An isoleucine on one helix of the target, the bacterial CXXX repeat peptide modification system protein, lay under the loops of a nanobody, in a hydrophobic patch bordered by charged residues. The structures and binding effects described here were predicted by a model, and experiments might show something different.

Target: MKREKVGVVTKEEGEEILKLYERKLALKEILPSLNSGLLSDEQKNELYEKVLLDTGRTNSAFQLWWDKKSSKYNWKFVENGQWTIDFDTNEIFLVTN

Starting nanobody: EVQLVESGGGLVQPGGSLRLSCTASGMTGEIFAFGWYRQAPGNQRELAATIIEDGDAIYADSVKGRFTISRDKNTVYLQMNSLKPEDTAVYYCHLFAIYRGGNIQEYWGQGTQVTVSS

Structure prediction before any mutation:
């Protein structure tokens, strides 16, 4: 697996995507909490649906960020490569292989 | 430290109304769900109503059409109309919060008694 620095984003841009990432994690943590036994099956299903909808919106915003920034900065791209971000440094890496 | 401060319980005749309120003080996270659970003597605690971050509400079937939940920032209200003896319970304020770092927390109030009796 190869990891190559291809760019960097601003602190503000990095904070935008970090918030989306953290929300994805929090929404995943909610799912087990719905099995507390205090909810009917119907109520549980309604809350699951809300979590899934919010997760979908969050995932879409997450992908939109990548689309916008890759267009803004024109990072190096290869077939079957993926971009990642280091949340501490705001550096963008191309991961291949 | 988050504290849930409840008010509005009491004794009321069948067919009467009560309005519960609950304020979350010390709140630094984002609200995912904010509402009310209730527990009658001898029963398990159950959801009565909650309002989700997008503004949608979820109600128990037994209270639909009679109870209305609403939220103003860190305060949630439960308007309870056409009250029945079977609504008699301790009503607990419940908050489900999302924090930075991907963390979640649940908070419970101390409960307020609602008694519906002739």
């Amino acid at each position: 697996m190869k990891r190559e620095k291809v760019g960097v984003v601003t602190k503000e841009e990095g904070e935008e995507i970090l918030k989306l990432y953290e929300r994805k994690l929090a929404l995943k943590e909610i799912l087990p909490s719905l099995n507390s036994g205090l909810l009917s099956d119907e109520q549980k299903n309604e809350l699951y649906e809300k979590v899934l909808l919010d997760t979908g919106r969050t995932n879409s915003a997450f992908q939109l960020w990548w689309d916008k920034k890759s267009s803004k900065y024109n990072w190096k791209f290869v077939e079957n490569g993926q971009w990642t971000i280091d949340f501490d440094t705001n550096e963008i890496f191309l991961v291949t292989n | 430290e988050v504290q849930l401060v409840e008010s509005g319980g009491g004794l009321v005749q069948p067919g009467g109304s009560l309005r519960l309120s609950c304020t979350a003080s010390g709140m630094t996270g984002e609200i995912f769900a904010f509402g009310w659970y209730r527990q009658a003597p001898g029963n398990q605690r159950e959801l009565a109503a909650t309002i989700i971050e997008d503004g949608d509400a979820i109600y128990a079937d037994s209270v639909k059409g009679r109870f209305t939940i609403s939220r103003d920032k860190n305060t949630v209200y439960l308007q309870m109309n056409s009250l029945k003896p079977e609504d008699t319970a301790v009503y607990y304020c419940h908050l489900f919060a999302i924090y930075r770092g991907g963390n979640i927390q649940e908070y419970w109030g101390q409960g307020t008694q609602v008694t519906v009796s002739s």

Each candidate was made from the template, the best design so far, and compared with it. Mutations always belong to the nanobody, and numbering is sequential along each chain, following no antibody scheme.

The first candidate was p.Asp54Glu/p.Phe96Met/p.Gly101Gln/p.Gly102Lys. Binder Asp54 had paired with target Lys50, Phe96 had covered target Ile30 and Ser33, and the Gly101 backbone had hydrogen-bonded to target Glu22, while Gly102 skimmed that helix. The predicted loss was large. No reliable pose emerged, and no single mutation could be blamed.

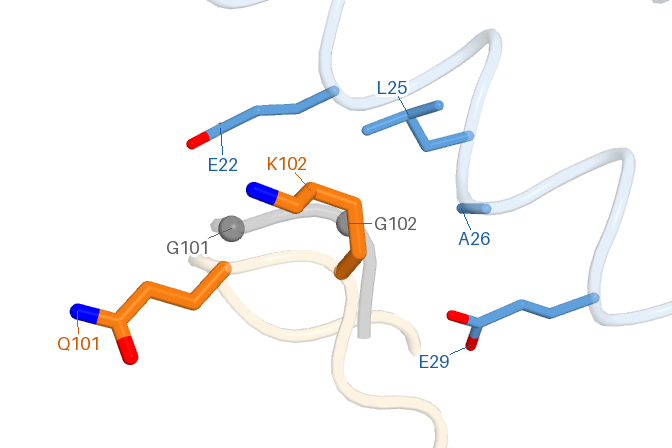
The mutations p.Gly101Gln/p.Gly102Lys (old side chains gray, new orange) appear beside target Glu22, Leu25, Ala26 and Glu29 (blue). Here and below, any dashes link polar atoms that lie close in one sampled model; only those that persist from model to model count as bonds in the text.

With p.Phe96Lys, only the CDR3 ring resting on target Ile30 and Ser33 changed. The candidate underperformed badly in silico. It could not be placed with confidence, probably because burying a charge against isoleucine is costly.

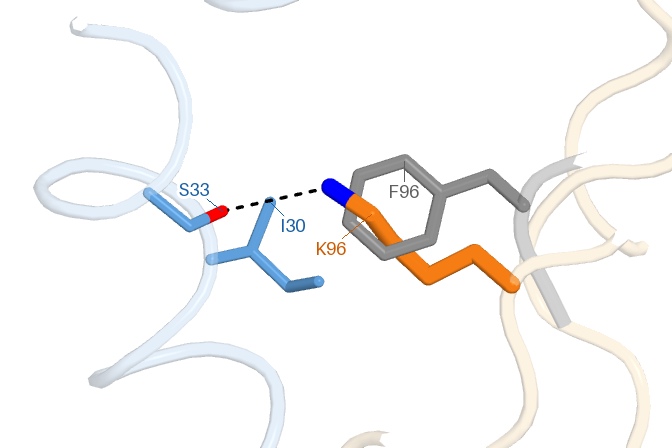
Target Ile30 and Ser33 are shown with p.Phe96Lys.

In CDR2, p.Glu53Trp replaced a glutamate that bridged to target Arg23 but lay near the like charge of target Asp54. The modelled interface deteriorated. Tryptophan touched both residues and hydrogen-bonded to the aspartate, apparently too little to repay the lost salt bridge and binder Phe32's lost contact with target Val51.

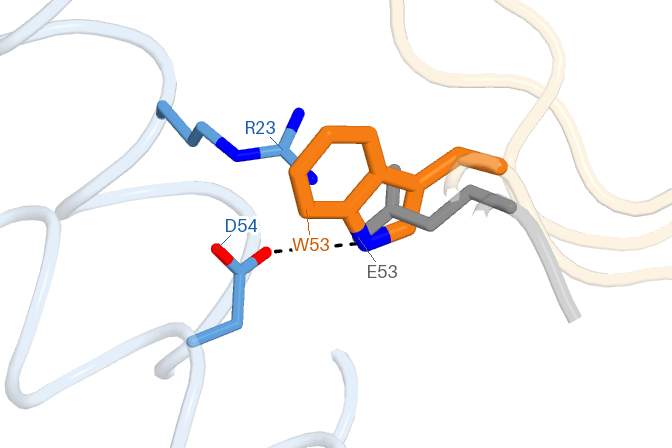
Here p.Glu53Trp appears with target Arg23 and Asp54.

Next, p.Gly102Trp enlarged the CDR3 residue that grazed target Glu22, Leu25, Ala26 and Glu29. It was predicted to be strongly deleterious. The pose became uncertain, suggesting little room for an indole ring so near the helix.

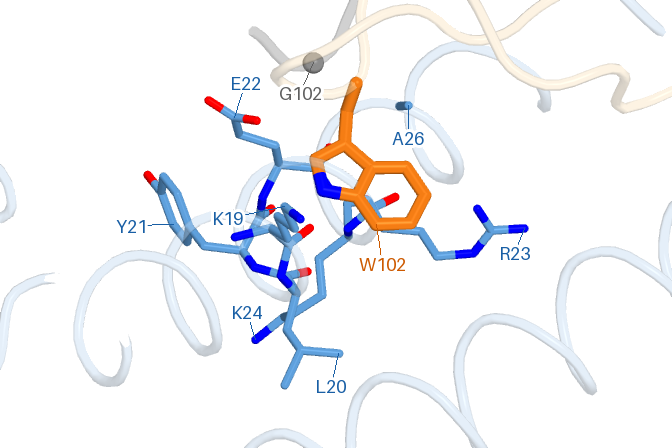
Overlaid on the template's pose, p.Gly102Trp is drawn with target Lys19 through Lys24 and Ala26.

The candidate p.Glu30Arg/p.Phe32Ile/p.Gly101Asp/p.Ile104Pro altered, respectively, the partners of target Arg23, of Ile30 and Val51, of Glu22, and of Ala26, Glu29 and Ile30. A large predicted loss followed, without a dependable pose. Like charges facing target Arg23 and Glu22, or proline's rigid backbone, may have contributed.

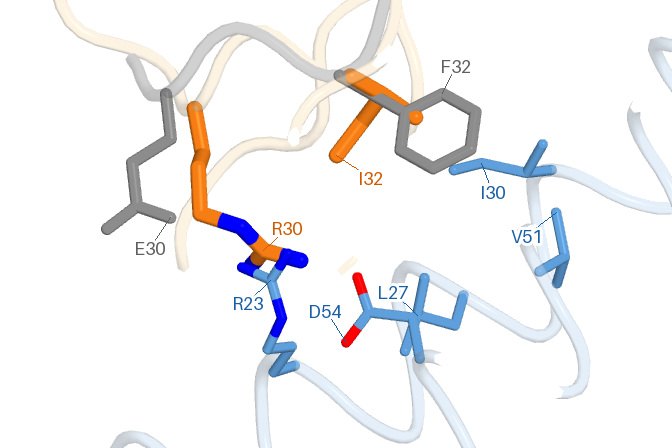
Target Arg23, Leu27, Ile30, Val51 and Asp54 accompany p.Glu30Arg/p.Phe32Ile, overlaid on the template's pose.

In p.Glu53Asp/p.Asp54Ser, the CDR2 acids paired with target Arg23 and Lys50 both changed. This underperformed in silico. Asp53 kept its bridge, but Ser54 made no lasting contact, and binder Glu30 switched from target Arg23 to Lys19. Losing a bridge to Lys50 and some packing by binder Phe32 and Phe96 probably outweighed the contacts gained elsewhere.

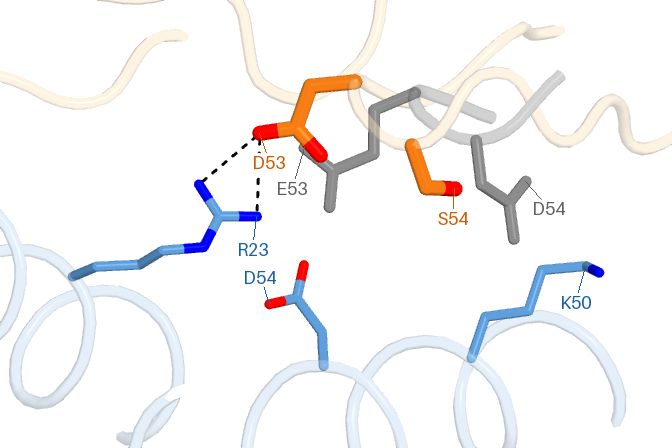
The pair p.Glu53Asp/p.Asp54Ser appears with target Arg23, Lys50 and Asp54.

The mutation p.Arg100Gln removed a CDR3 arginine that lay against target Lys19 and formed a salt bridge with Glu22. The modelled interface deteriorated sharply. No convincing pose remained, suggesting that the positive charge helped anchor the loop.

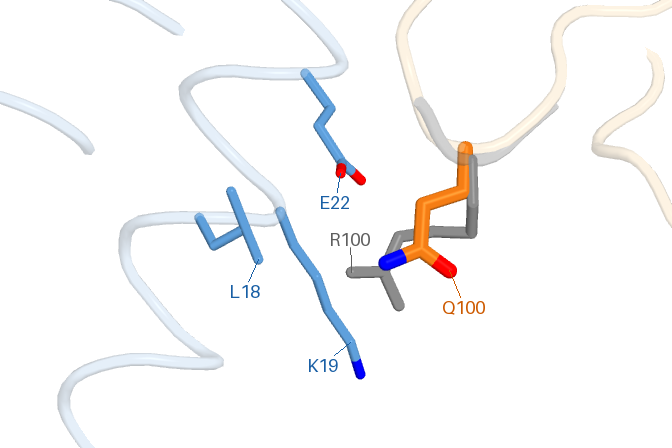
On the template's pose, p.Arg100Gln is shown with target Leu18, Lys19 and Glu22.

Then p.Gly102Asp put an acid where glycine had brushed the target helix between Glu22 and Glu29. The predicted loss was severe, and the complex was left undefined. Repulsion was possible, but the tryptophan result also pointed to a need for glycine's smallness or flexibility.

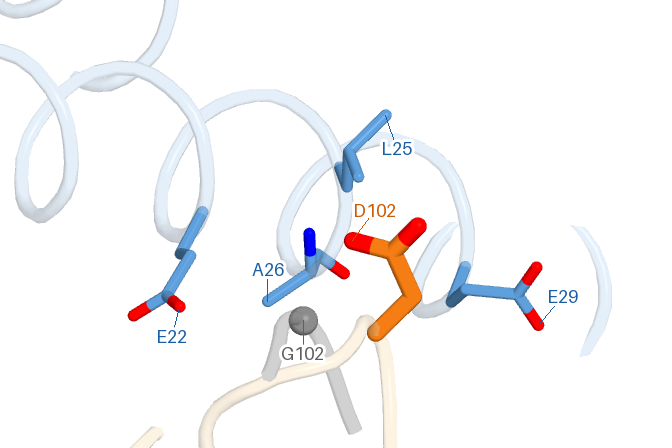
Target Glu22, Leu25, Ala26 and Glu29 accompany p.Gly102Asp, overlaid on the template's pose.

The pair p.Ile52Leu/p.Asp56Gly changed an isoleucine touching target Leu47 and Lys50 and an aspartate bridging to that lysine. It was predicted to be deleterious. Leucine preserved the packing while glycine lost hold of the target, making the missing aspartate the likelier cause.

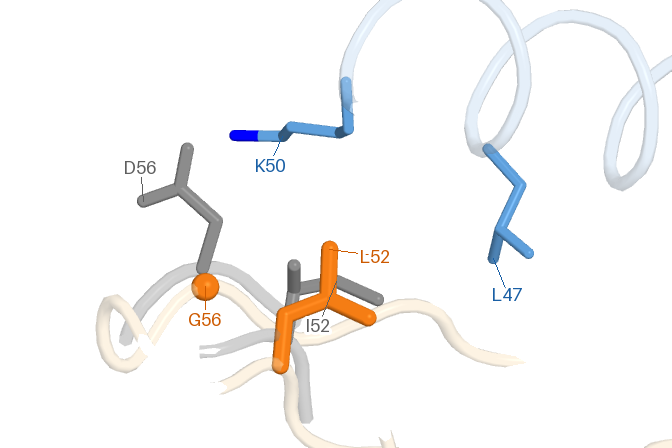
Here p.Ile52Leu/p.Asp56Gly appears with target Leu47 and Lys50.

In CDR1, p.Glu30Asp shortened an acid paired with target Arg23. This brought a predicted gain and became the template. Asp30 kept the bridge while binder Glu53 lost its own to that arginine, so the contacts did not readily explain the gain.

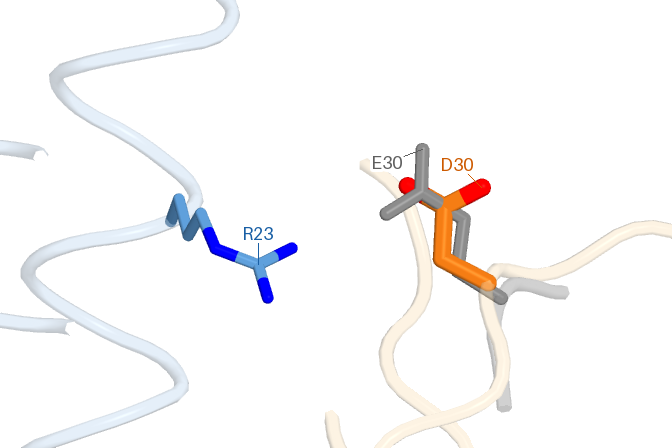
Target Arg23 is drawn beside p.Glu30Asp.

On this template, p.Phe32Tyr added a hydroxyl to the CDR1 ring lying on target Ile30 and Val51. It underperformed markedly in silico. Tyrosine kept those contacts, reached target Leu27 and hydrogen-bonded to target Asp54. However, binder Asp30 ceded target Arg23 to Glu53, and framework Tyr37 and Gln44 left target Leu38, so the local fit may have come at a cost elsewhere.

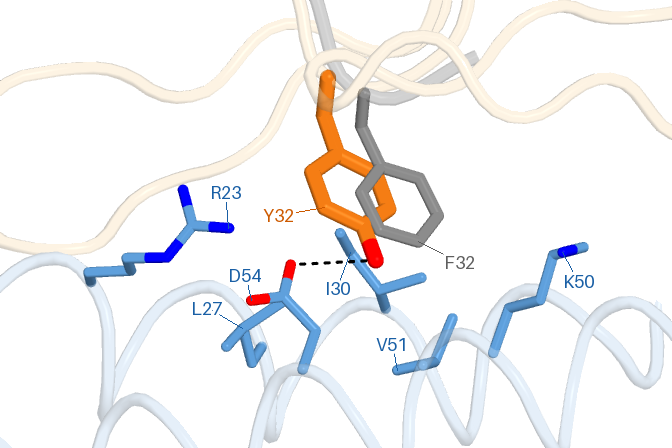
The view shows p.Phe32Tyr among target Arg23, Leu27, Ile30, Lys50, Val51 and Asp54.

The candidate p.Ile52Glu/p.Ile58Trp/p.Phe96Asn/p.Ile98Phe changed CDR2 residues touching target Lys50, Glu46 and Leu47, and CDR3 residues covering target Ala26, Ile30 and Ser33. It was predicted to be highly deleterious. No trustworthy pose formed, perhaps because polar groups replaced hydrophobic ones, though the effects could not be separated.

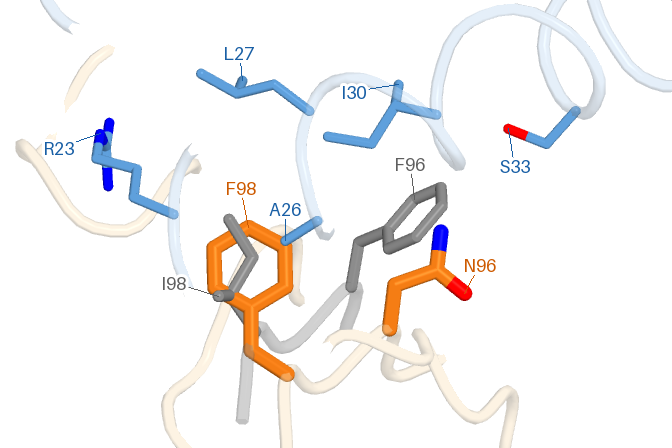
Target Arg23, Ala26, Leu27, Ile30 and Ser33 appear with p.Phe96Asn/p.Ile98Phe.

With p.Phe96Tyr/p.Arg100Gln, the ring on target Ile30 and Ser33 changed alongside the arginine, which now bridged to target Glu15 and Glu22. The result was a large predicted loss and an unreliable pose. Glutamine alone had done this earlier, so little could be learned about tyrosine.

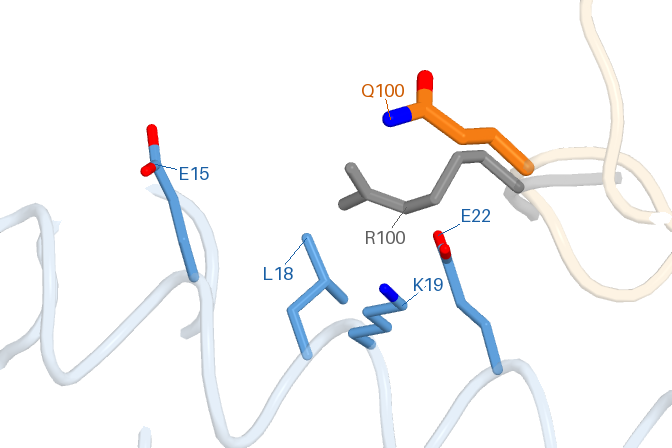
Here p.Arg100Gln is drawn with target Glu15, Leu18, Lys19 and Glu22.

Next, p.Ala33Leu/p.Ile104Val enlarged a CDR1 alanine with no persistent contact and trimmed an isoleucine on target Ala26, Glu29 and Ile30. The modelled interface improved, and both mutations entered the template. Leu33 reached target Leu34 and Leu47, Val104 released target Ile30, and binder Leu47 gained a backbone hydrogen bond to target Leu38. Target Arg23 traded binder Asp30 for Glu53. The added hydrophobic packing plausibly helped, but neither mutation was tested alone.

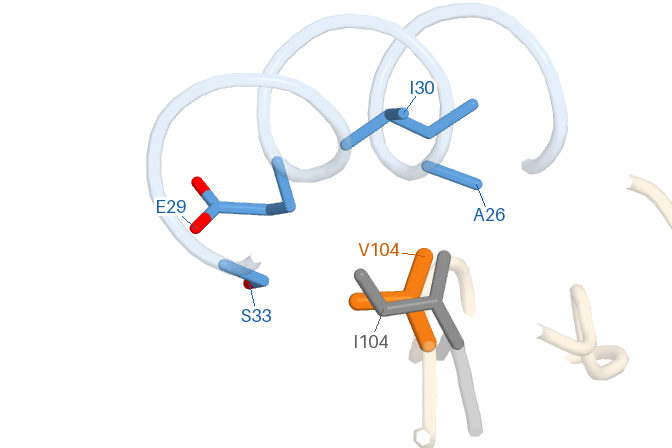
Target Ala26, Glu29, Ile30 and Ser33 accompany p.Ile104Val.

The mutation p.Asp56Asn neutralized an aspartate that both leaned on target Lys50 and paired with its charge. A predicted loss resulted. Asparagine still touched the lysine, but the bridges from binder positions 56 and 54 vanished, as did one between binder Lys64 and target Glu42. Because the shape hardly changed, charge was probably what mattered.

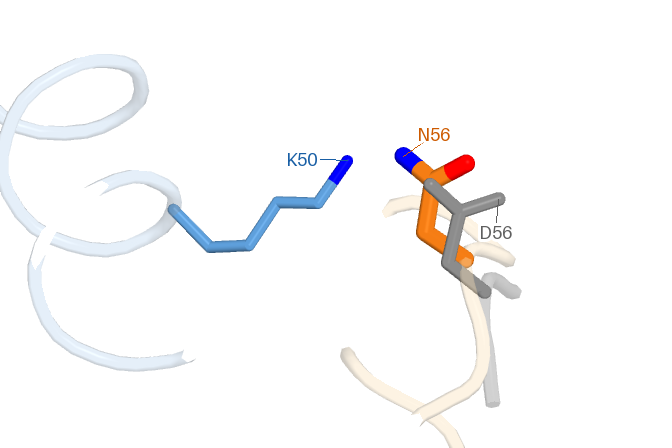
The close-up shows p.Asp56Asn and target Lys50.

With p.Gly102Arg, a long cation replaced the glycine lightly touching target Glu22, Leu25 and Ala26. The modelled interface deteriorated greatly. Arginine settled against target Leu25 and binder Lys64 lost its bridge, which hardly explained so large a drop. Since bulky, acidic and basic replacements had all fared poorly, the loop may have depended on glycine's backbone freedom.

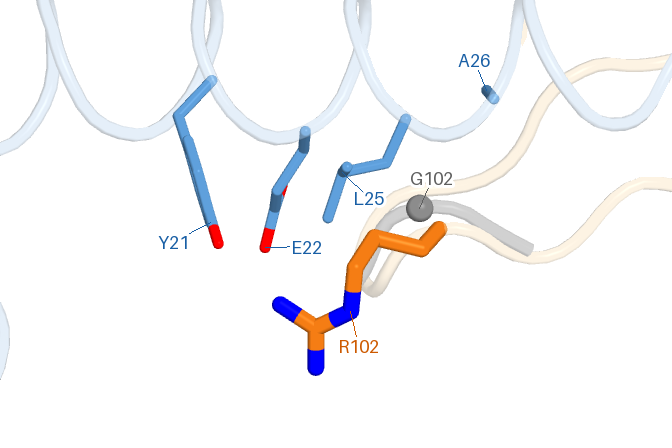
Target Tyr21, Glu22, Leu25 and Ala26 appear with p.Gly102Arg.

The candidate p.Phe32Tyr/p.Ala57Thr/p.Phe96Ala/p.Ile98Phe spanned all three loops. Phe32 had touched target Ile30 and Val51, Phe96 target Ile30, Ser33 and Leu34, and Ile98 target Ala26, while Ala57 had no stable partner. It outperformed the template in silico and replaced it. Phe98 spread over target Ala26, Leu27 and Ile30, Ala96 only grazed Ile30, and binder Val104 gained target Ile30 and Ser33. Tyr32 again added target Leu27 and a hydrogen bond to target Asp54, while Thr57 stayed unengaged. Moving aromatic bulk from position 96 to 98 may have accommodated the tyrosine that had been deleterious alone, although no candidate isolated that effect.

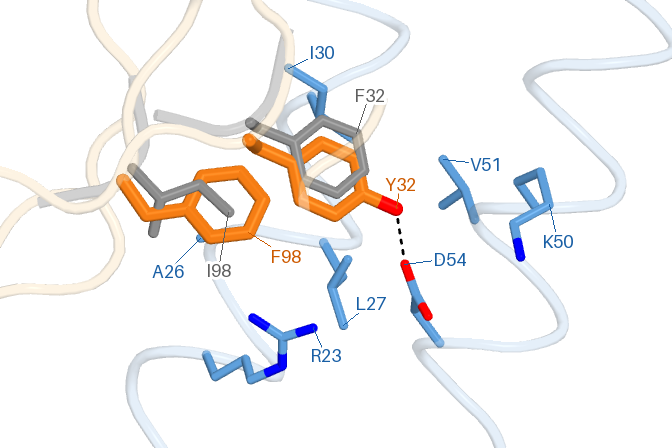
Here p.Phe32Tyr/p.Ile98Phe appears among target Arg23, Ala26, Leu27, Ile30, Lys50, Val51 and Asp54.

Then came p.Leu33Phe/p.Ile58Ala/p.Gly102Lys/p.Glu106Asp. Leu33 had contacted target Ile30, Leu34 and Leu47, Ile58 target Gln43, Glu46 and Leu47, and Glu106 target Leu34, while Gly102 skimmed its helix. The predicted loss was large. Phe33 lost target Leu47, Ala58 kept only that residue, and Lys102 and Asp106 held nothing steadily. Both thinner packing and the missing glycine were plausible causes.

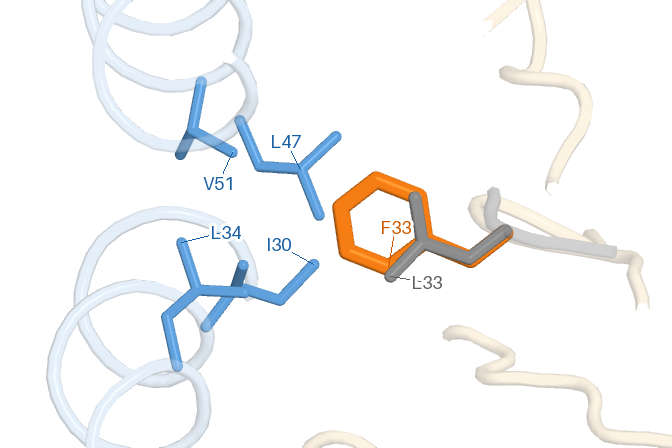
Target Ile30, Leu34, Leu47 and Val51 are drawn with p.Leu33Phe.

The pair p.Tyr32Phe/p.Gly101Asn removed the hydroxyl bonded to target Asp54 and replaced the glycine whose backbone bonded to target Glu22. It was predicted to be deleterious. Asn101 kept the backbone bond and Phe32 still covered target Leu27, Ile30 and Val51, but its link to target Asp54 was gone. That hydrogen bond may have mattered here, though asparagine could also have strained the loop.

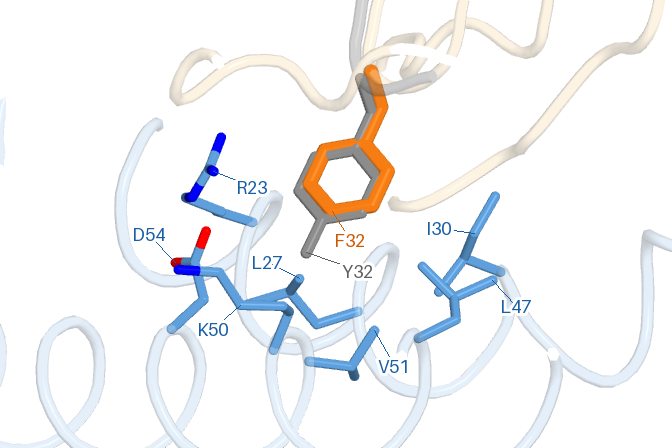
The view shows p.Tyr32Phe with target residues including Leu27, Ile30, Val51 and Asp54.

The best design therefore carried p.Glu30Asp/p.Phe32Tyr/p.Ala33Leu/p.Ala57Thr/p.Phe96Ala/p.Ile98Phe/p.Ile104Val and far outperformed the starting nanobody in silico.

Final nanobody: EVQLVESGGGLVQPGGSLRLSCTASGMTGDIYLFGWYRQAPGNQRELAATIIEDGDTIYADSVKGRFTISRDKNTVYLQMNSLKPEDTAVYYCHLAAFYRGGNVQEYWGQGTQVTVSS

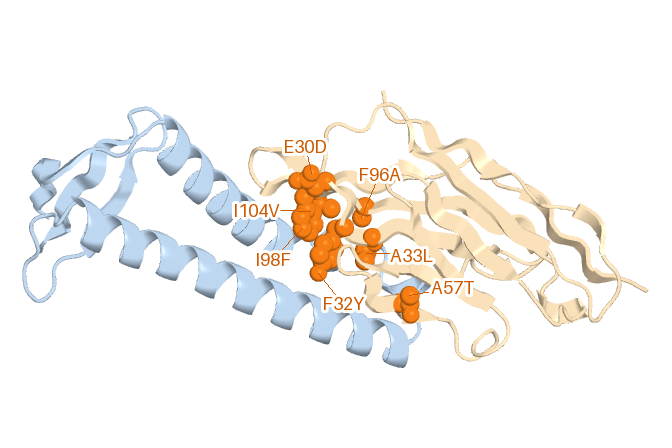
The whole complex shows the target in pale blue and the nanobody in pale orange, with side chains that differ from the start as orange spheres.

The predictions favored hydrophobic cover over target Ile30 and its neighbours, supplied by binder Tyr32, Leu33, Phe98 and Val104 alongside a small Ala96. Tyr32 also hydrogen-bonded to target Asp54, but was favored only in combination. Binder Ile58 extended the packing to target Gln43, Glu46 and Leu47, while framework Tyr37, Gln44, Arg45 and Leu47 gathered around target Leu38 and Leu39.

At the edges, they favored complementary charges: binder Asp54 and Asp56 for target Lys50, an acid at 53 for target Arg23, and Arg100 for target Glu22, which also bonded to the Gly101 backbone. They argued against neutralizing those charges, placing lysine at 96, or replacing Gly102 with a bulky or charged residue.